Engineer: A phenylalanine juts from the first helix of our target, NADPH-dependent 7-cyano-7-deazaguanine reductase, and meets both helices of a 77-residue minibinder.

The target sequence is: MNLEEFKKKEELFREELKKLKKEKEIIKKDILLAVDYEYKGRDIVIEIVQPEFTSLCPLTGLPDFAQIKINYIPDEKIIELKSLKYYLVQYRNVGIFYESLVNKILEDLVSILQPKYMEVICEFTPRGGIKTTVKATYKKEVKNA

The starting binder is: NNYYSREYLERRIRMLEQMIDMVDDLIDEAEELLRDFYQDGALIESIRRAERILRYLQEERRKLRRERREVEELMRQ

In silico complex, binder last:
């Protein structure tokens, strides 16, 4: 194979890699809906549990199963639960590491809710006898006047 | 005894080195893409396509490196 033929083949691979980079499938957070919290100034804790979450191991492609618990103190907005259900279902065909998953869910929810406090806790089913639980937390910074 | 001129063999080595450099660059790009996919999450099919590309490129690099060694051996004769 001469250099010119090789350069043509190399360009095809370079274009495919660029295409994959642009086609990077991202969980669509804009499906999440927030509604007004009517008791502003009164702090409550809302606990949401999704007991049957699944995503994929990026290395093996095998399913990961988890219970997800979301605890938060709303500021102005609360999450609409049907939209949260659809948001979480998006992960079924997504390969993602445990720590990235938990952080991504936290970041996406915080971006729409702007809560006073939020934690996301994922309890994964054991793999090879090891049980992993990952917790990520967010606390809104209080500005002094 | 080899039947190839030194000039031909030297040109062949330079061509193989250029090809290896180009494949190395593509391997680096594919590895970076896969790190991003693993870290940020991606559809499993997108991960598998990038992995297939990486494996193909790594095999091409091995072939090119083998050819370069063969030409280098001919030059020592």
């Amino acid at each position: 194979m001469n250099l010119e033929e090789f350069k043509k083949k190399e360009e095809l691979f370079r274009e495919e890699l660029k295409k994959l980079k642009k086609e990077k499938e991202i969980i669509k957070k804009d499906i999440l809906l927030a509604v007004d919290y009517e008791y502003k100034g009164r702090d409550i804790v809302i606990e949401i549990v999704q007991p049957e979450f699944t995503s994929l191991c990026p290395l093996t492609g095998l399913p990961d199963f988890a219970q997800i618990k979301i605890n938060y103190i709303p500021d102005e907005k609360i999450i609409e639960l049907k939209s949260l259900k659809y948001y979480l279902v998006q992960y079924r065909n997504v390969g993602i590491f445990y720590e990235s998953l938990v952080n991504k869910i936290l970041e996406d929810l915080v971006s729409i809710l702007q809560p006073k406090y939020m934690e996301v806790i994922c309890e994964f089913t054991p793999r090879g006898g090891i049980k992993t639980t990952v917790k990520a937390t967010y606390k809104k910074e209080v500005k002094n006047a | 005894n080899n039947y190839y001129s030194r000039e031909y063999l030297e040109r062949r080595i330079r061509m193989l080195e250029q090809m290896i450099d180009m494949v190395d660059d593509l391997i680096d790009e594919a590895e970076e893409l896969l790190r991003d996919f693993y870290q940020d999450g991606a559809l499993i099919e997108s991960i598998r396509r990038a992995e297939r590309i990486l494996r193909y490129l790594q095999e091409e690099r091995r072939k090119l490196r083998r050819e370069r060694r063969e030409v280098e051996e001919l030059m020592r004769q």

Analyst: That is target F6. The site runs along its helix and onto nearby loops. Every structure and ranking here is a prediction about the interface, untested by experiment. Each trial mutates the template, meaning the best design so far.

Engineer: Binder L64, on helix 2, rests against target F6. What does L64F do?

Analyst: The ranking hardly moves, so the template stays. The new ring also meets F6, apparently adding little to what leucine supplies.

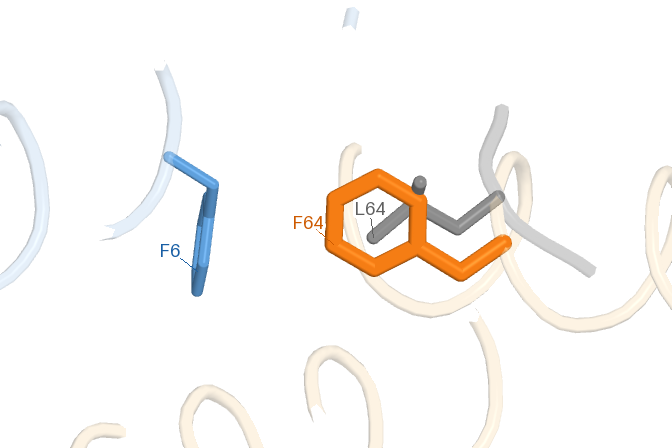
L64F beside target F6, with the old side chain gray, the new one orange and target residues blue. These views use one predicted model apiece and draw its polar contacts as dashes; the text goes by what most predictions agree on, which may be fewer bonds.

Engineer: Binder R49, on helix 2, forms salt bridges with target E16 and E23 and touches L20. How does R49I fare?

Analyst: It ranks about level and is not kept. Isoleucine retains target L20 but gives up the bridges, which suggests that the charge is dispensable here.

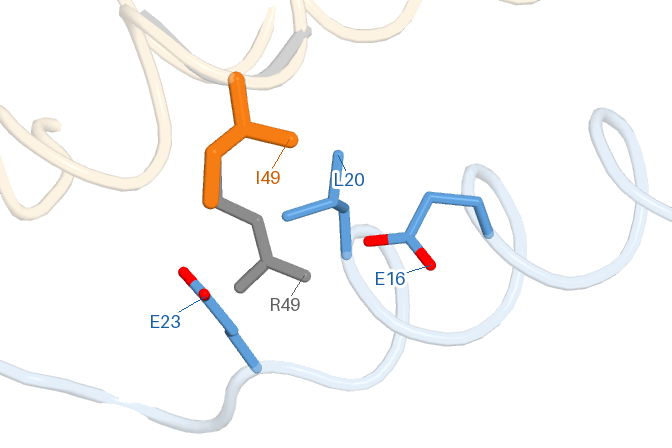
R49I with target E16, L20 and E23.

Engineer: On helix 1, binder Q18 lies against target L3. What about Q18F?

Analyst: There is no real change in rank. Phenylalanine reaches target K7 as well as L3, but the added contact brings no evident benefit, and glutamine stays.

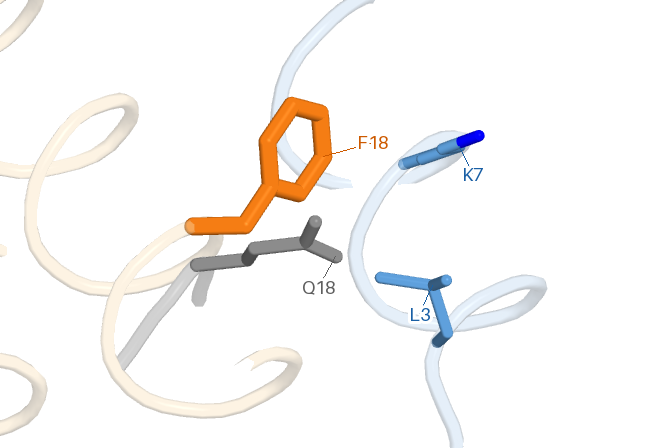
Q18F with target L3 and K7.

Engineer: Further along helix 1, binder L33 nestles against target L20 and K21. What happens with L33F?

Analyst: The design ranks lower. The ring keeps target K21 but trades L20 for L17, which binder A30 stops touching. Leucine's shape probably suits the spot beside L20 better than a flat ring does.

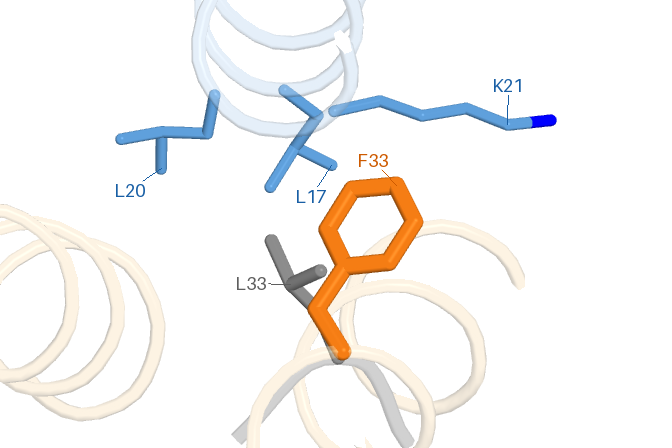
L33F with target L17, L20 and K21.

Engineer: G41, in the binder's connecting loop, only grazes target V94, G95 and I96. And G41I?

Analyst: That ranks far lower. Isoleucine meets target I31 and Y86, outside the original site, while binder Y38 loses target F97 and binder Q39 loses its backbone hydrogen bond to target S100. The turn may need glycine's small size or flexibility, so that a branched side chain forces a different pose.

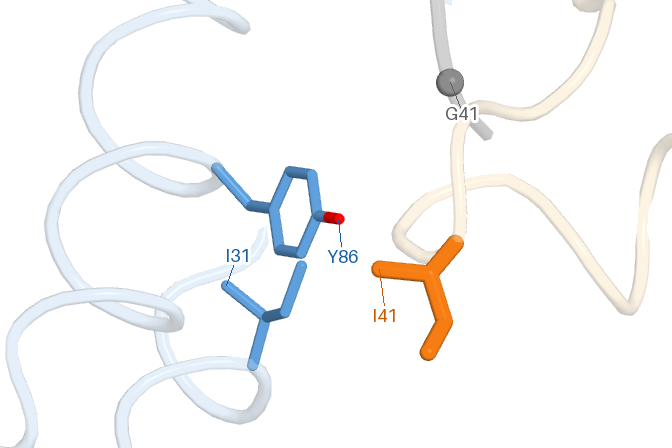
G41I with target I31 and Y86, the old binder overlaid on the new pose.

Engineer: Back at binder Q18, next to target L3, what comes of Q18I?

Analyst: It roughly ties with the template, which stands. Isoleucine scarcely reaches target L3. Since neither this nor phenylalanine shifts the rank, the position looks peripheral.

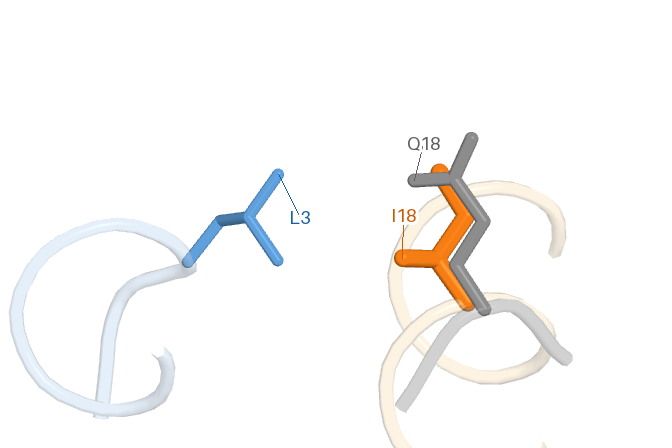
Q18I with target L3.

Engineer: L33P replaces the binder leucine that contacts target L20 and K21. Where does it land?

Analyst: Lower than the template. Proline holds only target K21, losing L20 as phenylalanine does. It also lacks the backbone NH that a helix uses for hydrogen bonding, which may add to the cost.

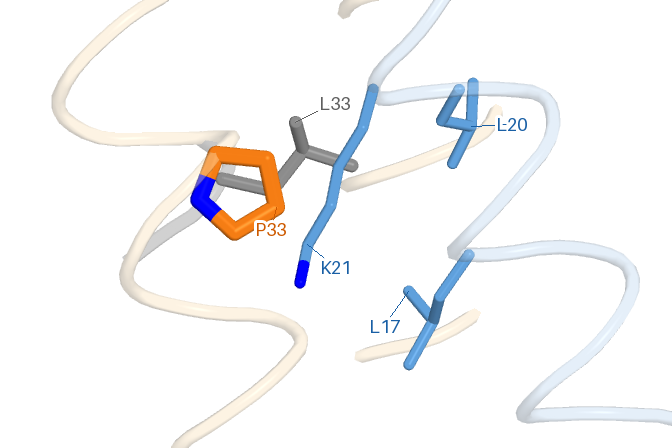
L33P with target L17, L20 and K21.

Engineer: Binder Y56, on helix 2, hydrogen-bonds to target K9 and leans on both K9 and F13. What is the result of Y56L?

Analyst: It ranks higher and becomes the template. Leucine keeps target F13 and releases K9. Elsewhere, binder E29 gains a salt bridge to target K21, and binder D36 and E60 reach target K24 and F6, respectively. Some contacts go, including binder D40's bridge to target K24 and binder I44's backbone bond to target N93. A smaller hydrophobic side chain may let the helices settle better overall.

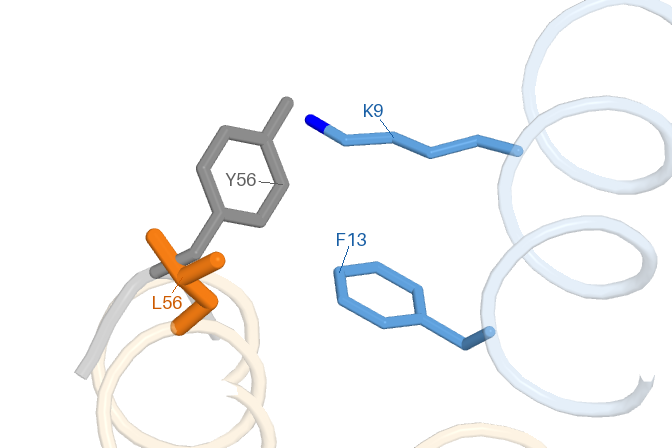
Y56L with target K9 and F13.

Engineer: Binder L64 still touches target F6 in this template. How does L64F do here?

Analyst: Again the rank is essentially unchanged, and leucine stays. The ring contacts target M1 and F6, while binder E60 loses F6, so gains and losses may cancel.

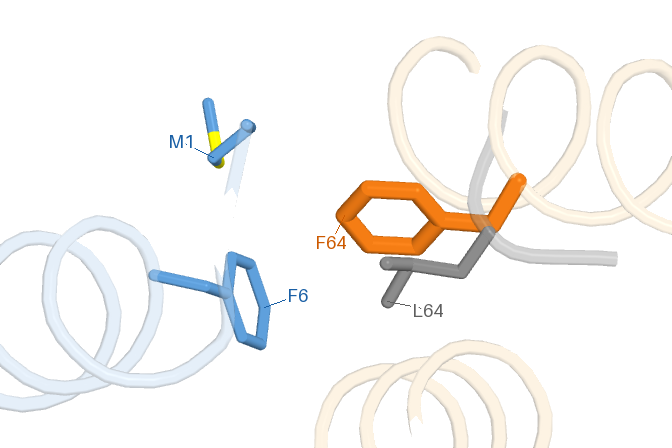
L64F with target M1 and F6.

Engineer: In the loop, binder A42 shares a backbone hydrogen bond with target G95. What follows from A42Y?

Analyst: A much lower ranking. The bond survives and tyrosine reaches target E23, but binder D36 and F37 both come away from target K24, and binder R49 ends up near the similarly charged target K19. The bulky ring seems to disturb the surrounding fit.

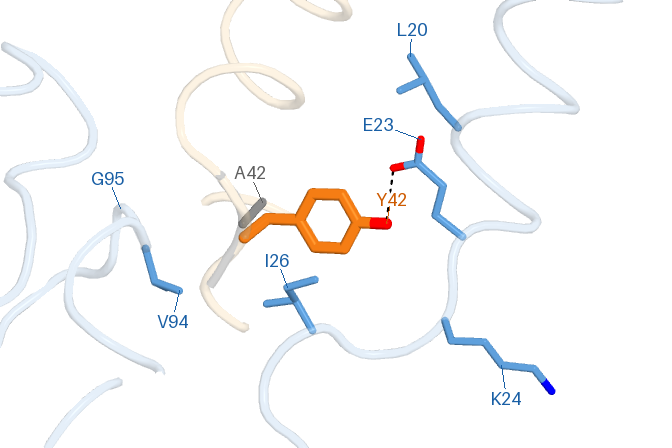
A42Y with target L20, E23, K24, I26, V94 and G95.

Engineer: Binder L33 now sits against target L20, K21 and K24. What about L33G?

Analyst: This ranks lower. Glycine makes no lasting contact with the target. All three replacements at this position lose target L20 and fall in rank, which points to that hydrophobic contact as leucine's contribution.

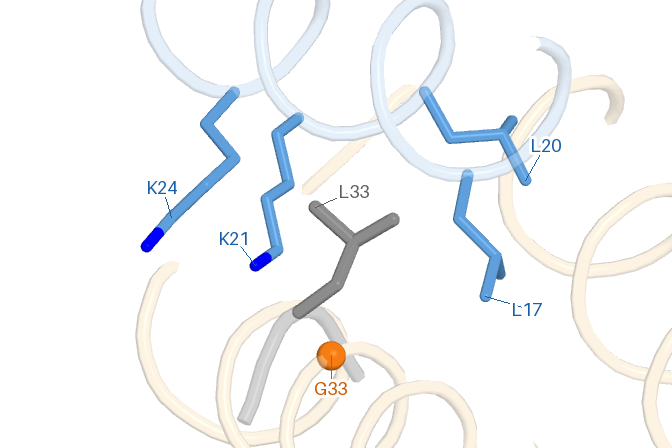
L33G with target L17, L20, K21 and K24.

Engineer: Binder V23, on helix 1, is another neighbor of target F6. How does V23A compare?

Analyst: It comes out about even and is not adopted. Alanine only brushes F6. Other binder residues around that ring, such as M19, M22 and L64, probably cover it well enough.

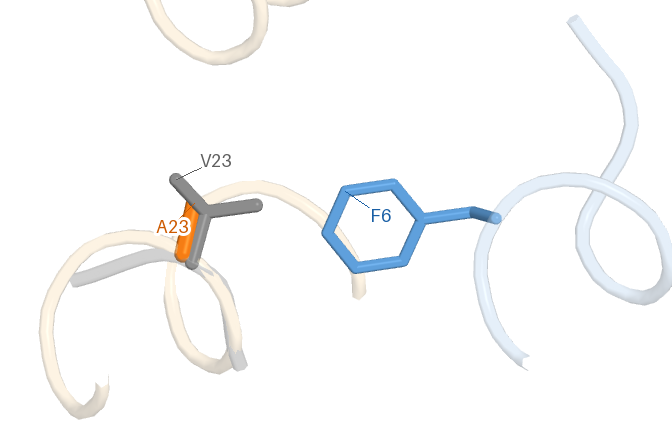
V23A with target F6.

Engineer: Binder A30, also on helix 1, is just within reach of target L17. What does A30G change?

Analyst: Nothing appreciable in the ranking, so alanine remains. Glycine's contact with L17 is similarly faint, suggesting that the methyl group contributes little.

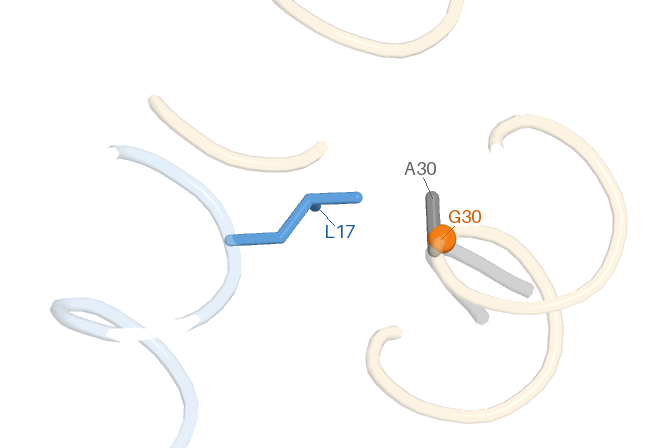
A30G with target L17.

Engineer: On helix 2, binder L57 presses against target F13. And L57I?

Analyst: The two rank alike, and the template holds. Isoleucine still meets F13, as binder L26 and E60 now do, though E60 leaves target F6. Either aliphatic shape appears to suit this aromatic surface.

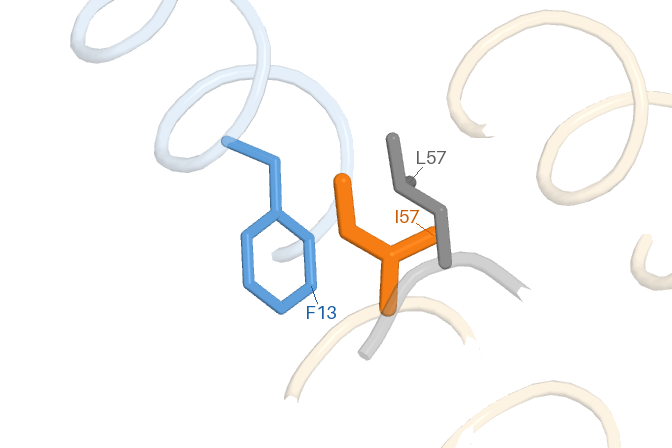
L57I with target F13.

Engineer: Binder L43, in the loop, touches target I26 and N93. How does L43Y turn out?

Analyst: The design ranks higher, and L43Y joins Y56L in the template. Tyrosine keeps target I26 but not N93, while binder S46 gains target E23 and binder Q18 loses target L3. The broad ring may fit I26 better, though the contacts alone do not explain the gain.

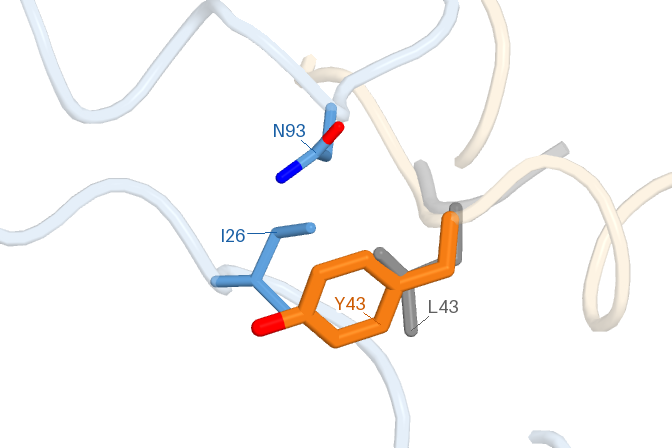
L43Y with target I26 and N93.

Engineer: Binder R49 still pairs with target E16 and E23 and lies against L20. What does R49P do?

Analyst: It ranks lower. Proline retains target L20 without the salt bridges, and binder E29 and S46 lose target K21 and E23, respectively. Isoleucine sheds arginine's bridges harmlessly on the starting template, so distortion of helix 2 is the likelier cause.

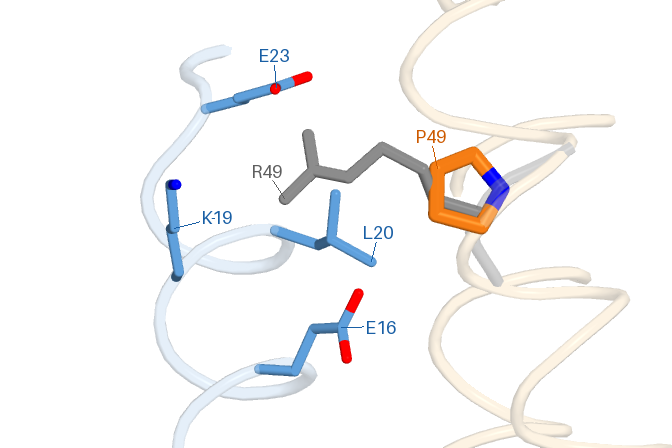
R49P with target E16, K19, L20 and E23.

Engineer: With binder V23 still against target F6, how does V23A fare on this template?

Analyst: Its rank is about the same, and valine stays. Alanine again hardly reaches F6. Binder S46 also loses target E23, which argues against that contact alone explaining the benefit of L43Y.

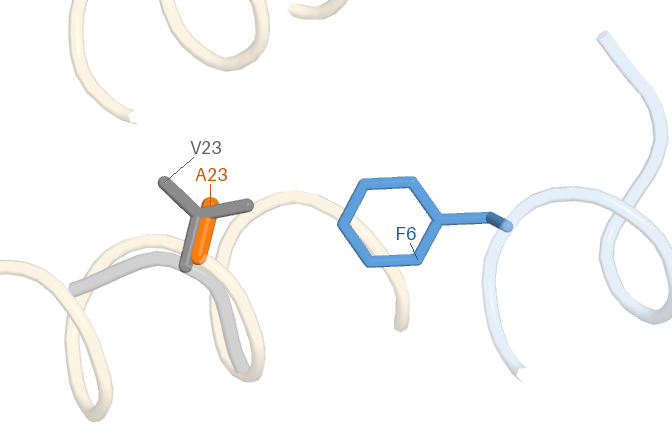
V23A with target F6.

Engineer: Which design is best overall?

Analyst: The one carrying Y56L and L43Y, which ranks higher than the start and has a confidently predicted interface.

Its sequence is: NNYYSREYLERRIRMLEQMIDMVDDLIDEAEELLRDFYQDGAYIESIRRAERILRLLQEERRKLRRERREVEELMRQ

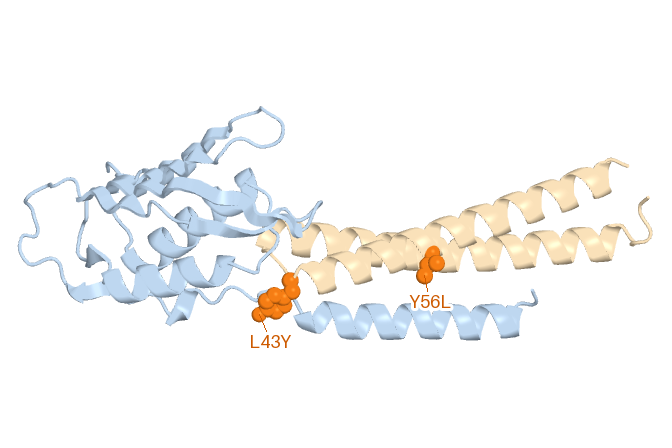
The whole final complex, with the target pale blue, the binder pale orange and the side chains from L43Y and Y56L as orange spheres.

Engineer: So what does this target want from a binder?

Analyst: The predictions favor a hydrophobic stripe along the target's first helix. Binder M19, M22, V23 and L64 surround target F6, binder L56 and L57 cover target F13, and binder L33 and F37 meet target L20. Leucine is the preferred residue among those tried at binder positions 33 and 56, whereas 18, 23, 30, 57 and 64 tolerate their replacements.

In the binder's loop, they favor glycine at 41, alanine at 42 with its backbone bonded to target G95, and tyrosine at 43 against target I26. Nearby, binder Y38, I44 and I47 gather around target P58, although no trial tests them. Salt bridges from binder E29, D36 and R49 line the interface, but those of R49 appear optional.

The changes to avoid are bulk at binder positions 41 and 42, proline at the helical positions 33 and 49, and anything that takes position 33 away from target L20.